# A nanobody against a Lachnospiraceae HPr protein

The nanobody covers a mostly helical face of its target, an HPr family phosphocarrier protein from Lachnospiraceae. On one side lies a hydrophobic patch of isoleucine, methionine and phenylalanine; on the other, a histidine-bearing loop runs into a more polar helix that begins with an arginine.

Target sequence: MERFYHKIQSGVGLHARPASMLVQQTQKYDSRISIEYGSKFVNAKSIMSVFSLAAGQGAEICIVIEGNDEKKAAEELKEFCHKNI

Starting nanobody: EVQLVESGGGLVQAGGSLRLSCAASGSTFNIYVMGWYRQAPGKQRVVVASIFNGDSTLYSNSVKGRFTISRDNAKNTVYLQMNSLKPEDTAVYYCWLLTKDLDEYWGQGTQVTVSS

The two are predicted to dock like this:
């Protein structure tokens, strides 16, 4: 299991195109990928679930990755979030 | 290319109702999500409501129970019924559309003003 934190930079928060780009990125991996924010824990491969987090600008989220490609997914998702979210 | 045209904004007294409409035209065969965002003066644009391809909906907590998003798929039109309006609902309301290819489109915005 891999975990990392990310602070949302997008002005709209984890909504609109930024959230959708993250969902598309997570779908590239076989691992189960989840986002934890506050008491919520949602499937990162589902756009509706990600929108339901209501994570705004400045929110700190935790990406949780579990599966055979979890180390590759974590490394690539860290870079993706830093650059795009 | 997609164009979004909003209508239905205006001035209304607190407790009143308005219905916003947003018609999508152009290459609309690949719509994934439609929704409404709003921006009050000096604040960031925030989500109000979203409607997904299977008619599932999400609402921000501030409007849940008062606002209803709906869609006419034949017309590629999304609606926002706004009831029990409060002065805090005053904002420019933007229609938003995302395609399955992640192409994002915004409307020009329509002003909603709620007087006390």
């Amino acid at each position: 299991m891999e975990r990392f934190y990310h602070k949302i930079q997008s002005g709209v928060g984890l909504h609109a195109r930024p959230a959708s780009m993250l969902v598309q990125q997570t779908q590239k991996y076989d691992s189960r990928i989840s986002i934890e924010y506050g008491s919520k824990f949602v499937n990162a491969k589902s756009i509706m679930s990600v929108f339901s987090l209501a994570a705004g600008q400045g929110a700190e989220i935790c990406i949780v990755i579990e599966g055979n490609d979890e180390k590759k997914a974590a490394e690539e998702l860290k870079e993706f979030c830093h650059k795009n979210i | 290319e997609v164009q979004l045209v909003e209508s239905g904004g205006g001035l209304v007294q607190a407790g009143g109702s308005l219905r916003l409409s947003c018609a999508a035209s152009g290459s609309t065969f690949n719509i994934y999500v439609m929704g409404w965002y709003r921006q009050a003066p000096g604040k960031q644009r925030v989500v109000v409501a979203s409607i997904f391809n299977g008619d599932s909906t999400l609402y921000s907590n501030s409007v849940k129970g008062r606002f209803t998003i709906s869609r006419d798929n034949a017309k590629n039109t999304v609606y926002l019924q706004m009831n029990s309006l409060k002065p805090e609902d005053t904002a420019v309301y933007y229609c938003w559309l995302l395609t399955k290819d992640l192409d994002e489109y915004w409307g020009q915005g329509t002003q909603v003003t709620v007087s006390s």

All structures and binding outcomes here are computed predictions, not measurements. Numbering is sequential along each chain, with no antibody scheme applied.

At the start, the binder's CDR2 covers target Ile47, Met48 and Phe51, its CDR3 follows target Arg17, Ser20 and Gln24, and its framework meets target His15 and Ala16. Each mutant is built on the current lead, the best design so far.

## 1. Leucine in place of Ser56

Leucine in place of Ser56, in CDR2, presumably makes the binder inferior to the starting design. The serine rests against target Met48, and a greasier neighbour might seem to suit methionine. The mutant cannot be placed reliably on the target, however, so no contacts explain the loss.

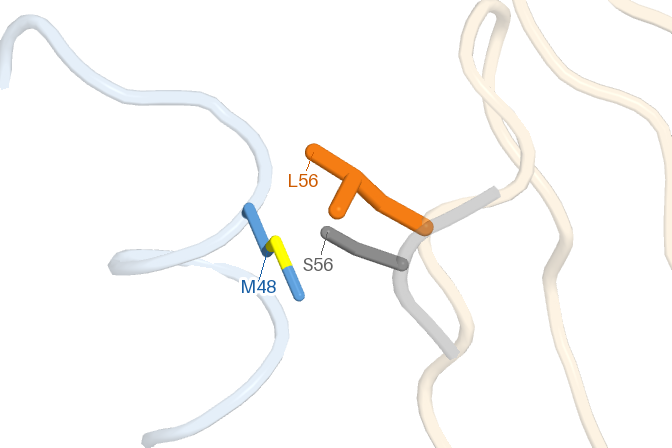
Leucine in place of Ser56 beside target Met48, with the old side chain gray, the new one orange and the target blue. Dashes in these pictures mark polar contacts in a single prediction; a bond that most other predictions lack is treated as absent in the text.

## 2. Leucine in place of Phe52

The mutant with leucine in place of Phe52 shows reduced predicted binding. This CDR2 ring spans target Ile47, Met48 and Phe51, and without it the binding mode is uncertain. Leucine is probably too small to cover the same patch.

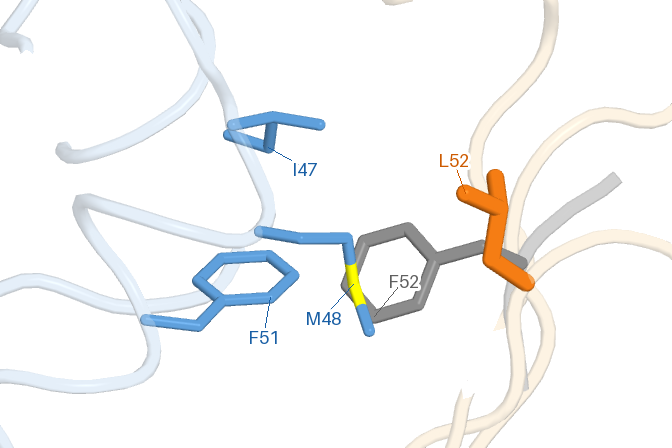
Leucine in place of Phe52, with target Ile47, Met48 and Phe51.

## 3. Arginine in place of Tyr32, tyrosine in place of Leu58

With arginine in place of Tyr32 and tyrosine in place of Leu58, the modelled interaction is undermined. In the lead, CDR1's Tyr32 touches target Ile47, and CDR2's Leu58 meets target Met48, Phe51 and Ser52. No dependable complex emerges for the mutant. Either added charge or added bulk could disturb the hydrophobic patch.

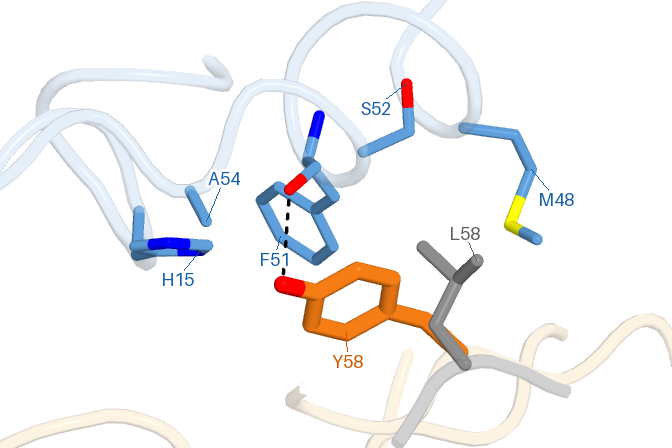
Tyrosine in place of Leu58, with target Met48, Phe51 and Ser52.

## 4. Isoleucine in place of Val33

Isoleucine in place of Val33, in CDR1, is a large improvement for predicted binding and gives a new lead. Both side chains only graze target Ile47. Elsewhere, binder Gln44 settles against target Gln57 and binder Leu102 reaches target Met21, while binder Tyr32 leaves target Ile47. The extra carbon may adjust how the nanobody sits, but local contacts do not explain so large a gain.

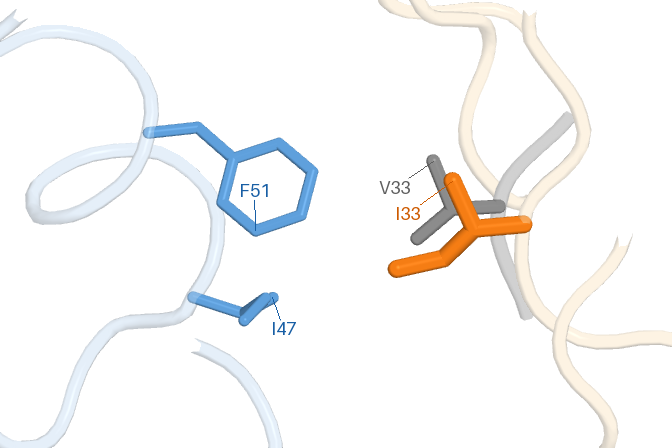
Isoleucine in place of Val33, with target Ile47 and Phe51.

## 5. Glutamine in place of Ser56

Glutamine in place of Ser56 is expected to leave binding on par with the current lead and is not kept. Like serine, it lies against target Met48, although binder Gln44 loses its hydrogen bond and packing with target Gln57. Given the leucine result, position 56 may tolerate length better when the side chain is polar.

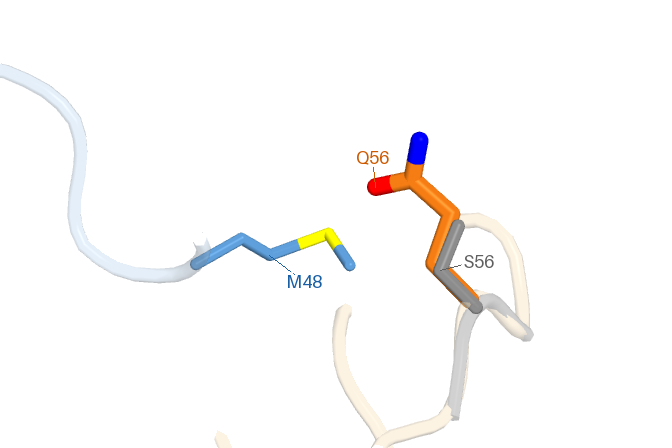
Glutamine in place of Ser56, with target Met48.

## 6. Threonine in place of Ile31

The mutant with threonine in place of Ile31 shows essentially unchanged computed binding, and the lead stands. Neither residue at this CDR1 position holds a steady contact, which probably explains the tolerance. Binder Tyr32 and Ile33 close in on target Ile47, and the latter also on target Phe51, without evident benefit.

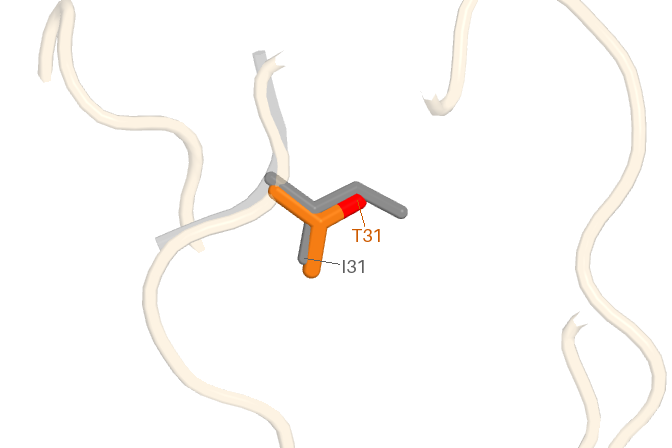
Threonine in place of Ile31, with no target residue near enough to draw.

## 7. Lysine in place of Leu98

Once lysine stands in place of Leu98, the predicted interaction is severely undermined. This CDR3 leucine only brushes target Arg17 and Ser20, yet the mutant has no well-defined binding mode. Losing a hydrophobic side chain may unsettle the loop, and a positive charge near the arginine could add to the cost.

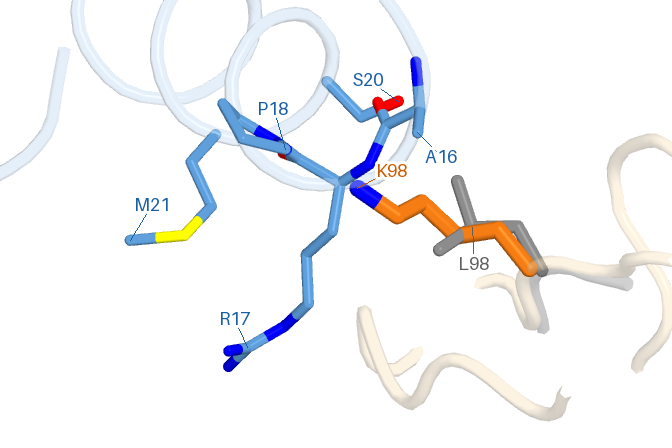
Lysine in place of Leu98, overlaid on the earlier pose, with target Arg17 and Ser20.

## 8. Isoleucine in place of Leu102

Isoleucine in place of Leu102, in CDR3, is neutral for predicted binding and is not carried forward. Its backbone still hydrogen-bonds to target Arg17 and it still touches target Ser20, but leucine's contacts with target Met21 and Gln24 go. Closer packing of binder Ile33 against target Ile47 may compensate.

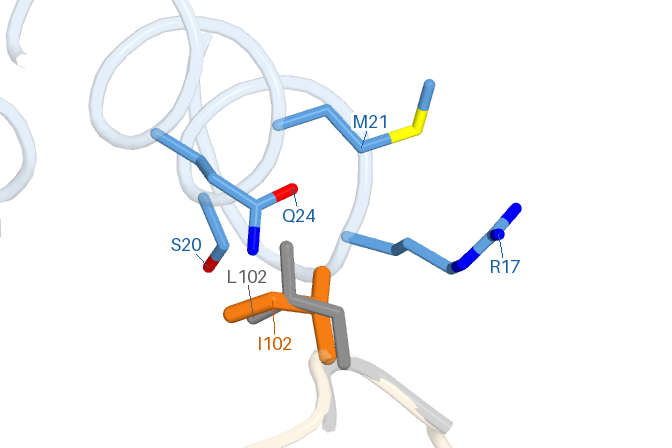
Isoleucine in place of Leu102, with target Arg17, Ser20, Met21 and Gln24.

## 9. Leucine in place of Phe52, alongside Ile33

Leucine in place of Phe52, now on the Ile33 background, presumably makes the binder far inferior to the current lead. The ring again bridges target Ile47, Met48 and Phe51, and again the leucine mutant cannot be placed with confidence. The repeat suggests that this patch needs a broad aromatic face.

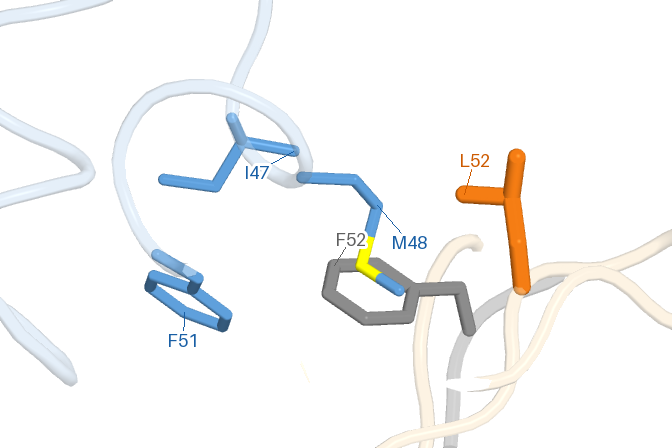
Leucine in place of Phe52, with target Ile47, Met48 and Phe51.

## 10. Asparagine in place of Ser50

The mutant with asparagine in place of Ser50 shows greatly improved predicted binding and becomes the lead, retaining Ile33. The CDR2 serine scarcely reaches target Phe51, whereas the longer asparagine lies against it. Binder Tyr37, in the framework, also gains a hydrogen bond to target His15. The amide plausibly fills a gap and helps seat the neighbouring framework.

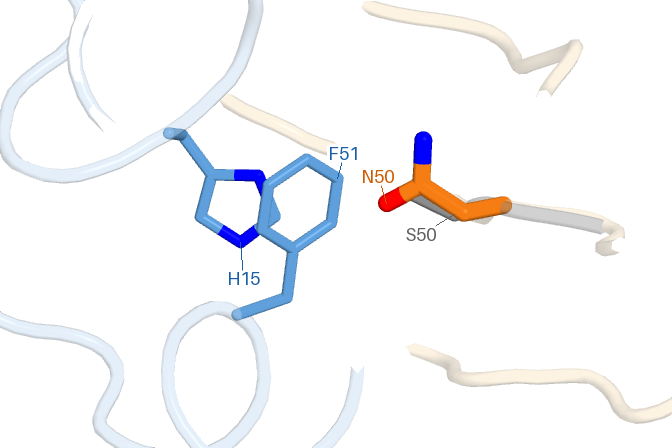
Asparagine in place of Ser50, with target His15 and Phe51.

## 11. Phenylalanine in place of Leu102

With phenylalanine in place of Leu102, the modelled interaction weakens, so the lead stands. The ring keeps target Ser20 and Gln24 and trades target Met21 for Val23. Despite some new packing elsewhere, binder Tyr37 loses its bond to target His15 and binder Leu98 leaves target Arg17. Those losses may outweigh the gains.

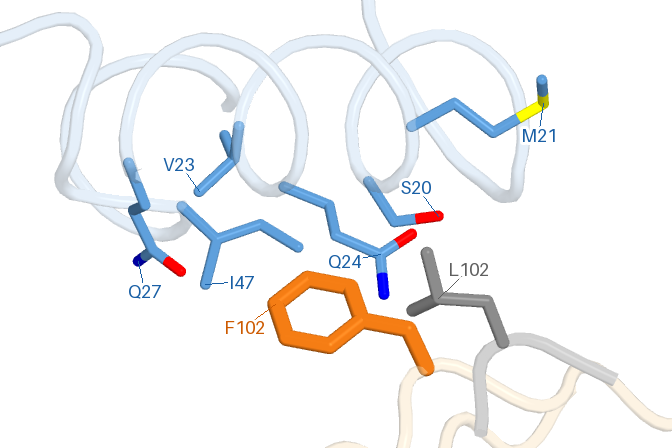
Phenylalanine in place of Leu102, with target Ser20, Met21, Val23 and Gln24.

## 12. Phenylalanine in place of Leu102, aspartate in place of Glu104

Together, phenylalanine in place of Leu102 and aspartate in place of Glu104 improve predicted binding, and both enter the lead. Binder Glu104 hydrogen-bonds to the backbone of target Arg17; the shorter aspartate instead forms a salt bridge with its side chain. Binder Phe102 covers target Ser20, Val23 and Gln24 but gives up the backbone bond to that arginine, while binder Tyr37 keeps its bond to target His15.

Comparison with mutant 11 credits the aspartate on this background. Whether it needs the phenylalanine is untested.

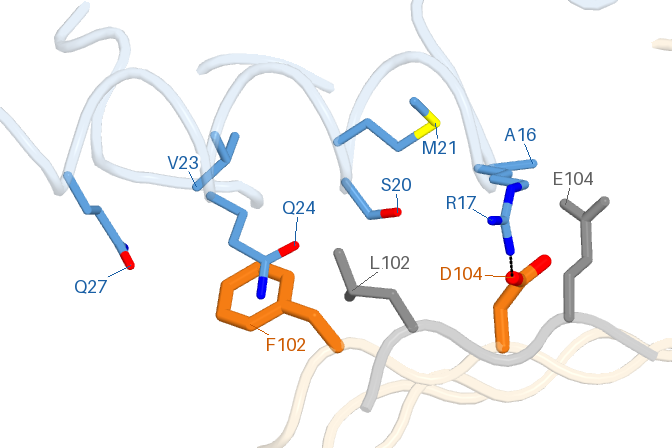
Phenylalanine in place of Leu102 and aspartate in place of Glu104, with target Arg17, Ser20, Val23 and Gln24.

## 13. Isoleucine in place of Leu58, serine in place of Asp104

Isoleucine in place of Leu58 with serine in place of Asp104 is expected to make a far poorer binder than the current lead. Serine still touches target Arg17 but cannot form the salt bridge. Binder position 58 shifts from target Phe51 and Ser52 to Met48, and the hydrogen bond to target His15 disappears. Either edit could be responsible.

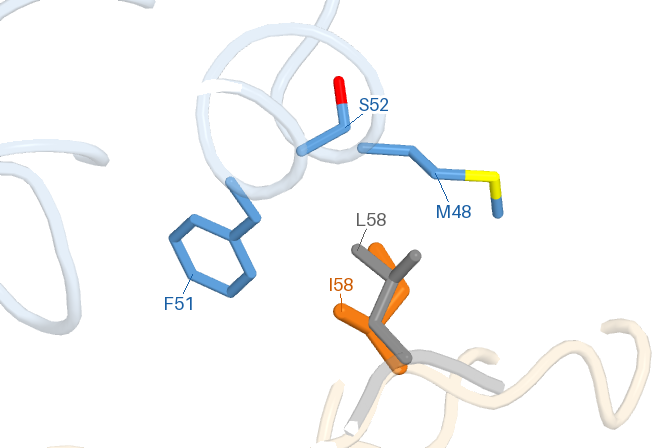
Isoleucine in place of Leu58, with target Met48, Phe51 and Ser52.

## 14. Alanine in place of Leu58

The mutant with alanine in place of Leu58 shows sharply reduced computed binding. Leucine reaches target Phe51 and Ser52, whereas alanine makes no lasting contact, and binder Tyr37 again loses its bond to target His15. Leucine's reach appears to brace this edge of the interface.

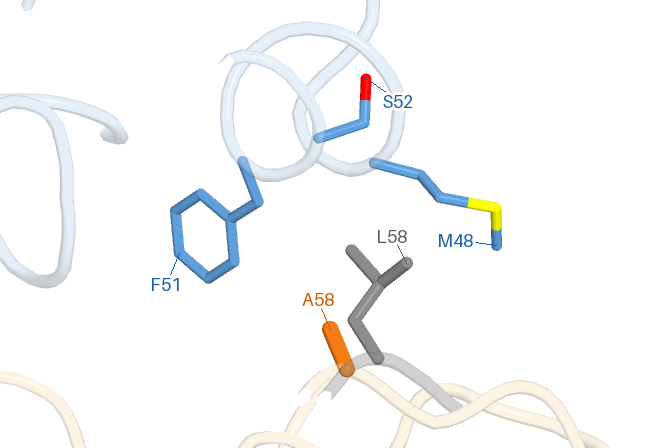
Alanine in place of Leu58, with target Met48, Phe51 and Ser52.

## 15. Arginine in place of Ser56, leucine in place of Phe102

With arginine in place of Ser56 and leucine in place of Phe102, the predicted interaction is badly undermined. Arginine keeps the contact with target Met48, but leucine holds only target Gln24, releasing Ser20 and Val23. The bond to target His15 also goes. The ring may matter alongside binder Asp104, though the arginine could equally be at fault.

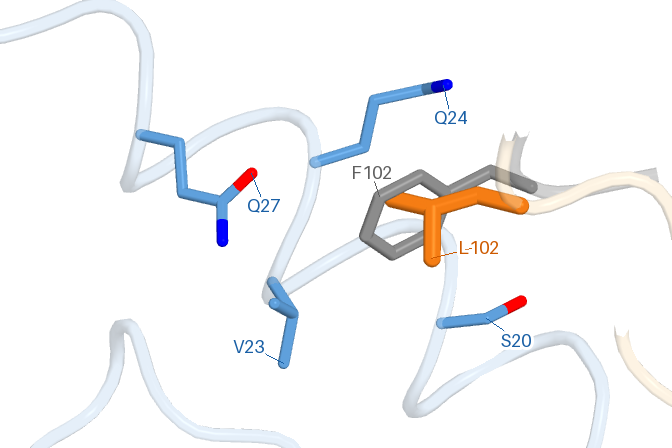
Leucine in place of Phe102, with target Ser20, Val23, Gln24 and Gln27.

## 16. Serine in place of Asn50

Restoring serine in place of Asn50 is a setback for modelled binding. Serine now maintains contact with target Phe51, yet binder Tyr37 loses its bond to target His15. This mirrors mutant 10 and suggests that asparagine works partly by supporting that bond.

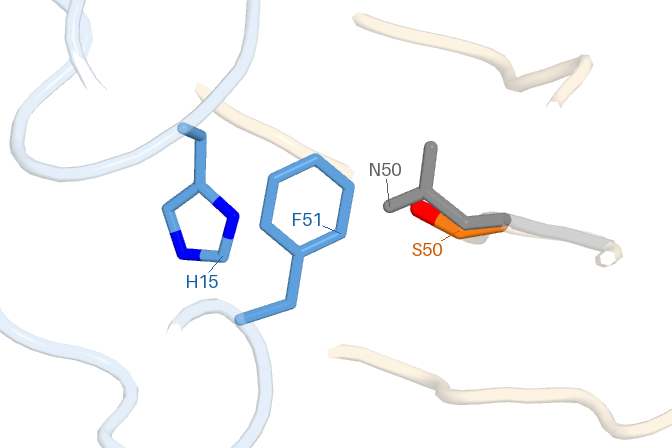
Serine in place of Asn50, with target His15 and Phe51.

## 17. Serine in place of Leu98

Serine in place of Leu98 presumably leaves the binder far inferior to the current lead. The leucine sits against target Ser20, while the mutant finds no convincing position on the target. Since lysine and neutral serine both fare badly, loss of hydrophobic bulk is a likelier shared cause than charge.

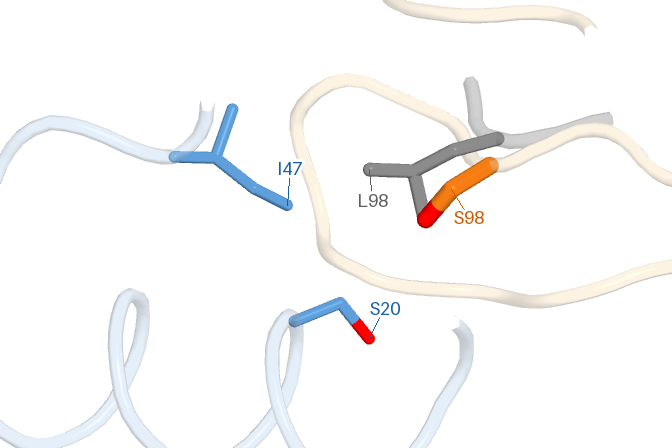
Serine in place of Leu98, overlaid on the earlier pose, with target Ser20 and Ile47.

## 18. Methionine in place of Ile33, tryptophan in place of Asp104

The mutant with methionine in place of Ile33 and tryptophan in place of Asp104 shows much reduced predicted binding. In the lead, the isoleucine contacts target Ile47 and the aspartate pairs with target Arg17; the mutant's arrangement is uncertain. Tryptophan cannot supply that charge pair and flexible methionine may fit less snugly, but their effects cannot be separated.

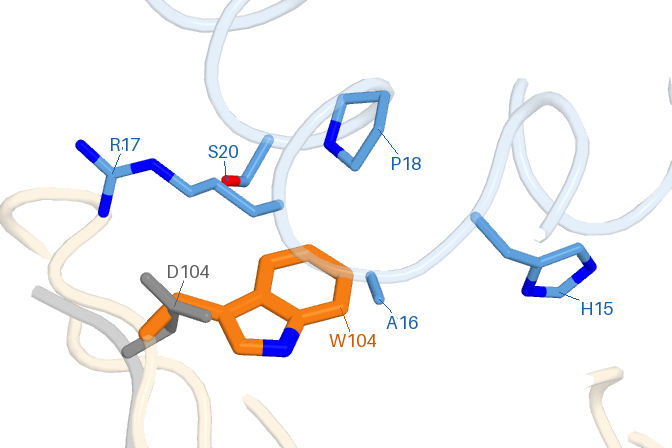
Tryptophan in place of Asp104, overlaid on the earlier pose, with target Ala16, Arg17 and Pro18.

## 19. Tyrosine in place of Ile33, arginine in place of Asp104

With tyrosine in place of Ile33 and arginine in place of Asp104, the computed interaction is greatly weakened. There is no trustworthy complex to inspect. Arginine might be repelled by target Arg17, the aspartate's partner, and tyrosine might crowd target Ile47, but neither edit is tested alone.

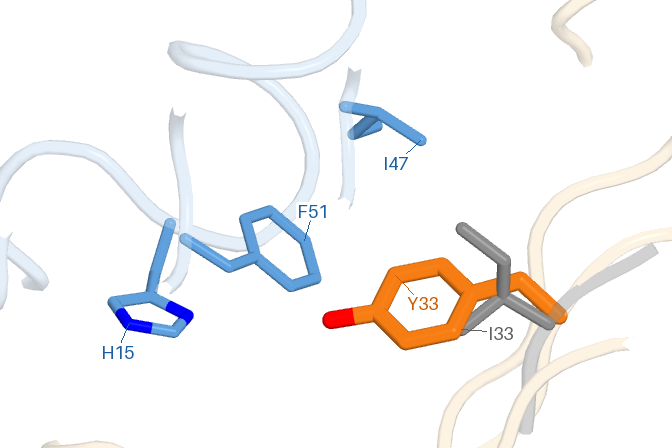
Tyrosine in place of Ile33, overlaid on the earlier pose, with target His15, Ile47 and Phe51.

## The final design and what the target favors

Mutant 12 is the best overall, carrying Ile33, Asn50, Phe102 and Asp104. Its interface is confidently modelled, and its predicted binding is far better than the starting design's.

Final nanobody: EVQLVESGGGLVQAGGSLRLSCAASGSTFNIYIMGWYRQAPGKQRVVVANIFNGDSTLYSNSVKGRFTISRDNAKNTVYLQMNSLKPEDTAVYYCWLLTKDFDDYWGQGTQVTVSS

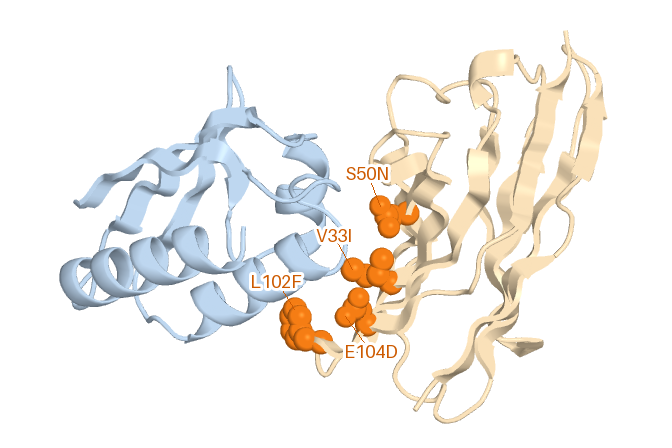
The final complex, with the target pale blue, the binder pale orange and side chains that differ from the start as orange spheres.

Over target Ile47, Met48 and Phe51, the predictions favor a closely fitted cover from the binder: aromatic Phe52, aliphatic Ile33 and Leu58, and the amide of Asn50. Along the target's polar helix, they favor hydrophobic Leu98 and a short acid, Asp104, to pair with target Arg17. Binder Phe102 is favored only in company with that aspartate.

Binder Tyr37, Trp96 and Trp106, never edited, gather around target Ala16. The tyrosine's hydrogen bond to target His15 looks worth preserving, since its loss repeatedly accompanies weaker predicted binding.

The binder tolerates threonine at 31 and glutamine at 56, without gain. The predictions argue against shrinking its residues 52 or 58, putting leucine at 56, or making 98 polar or charged. They also disfavor every mutant lacking an acid at 104, although each of those carries a second edit.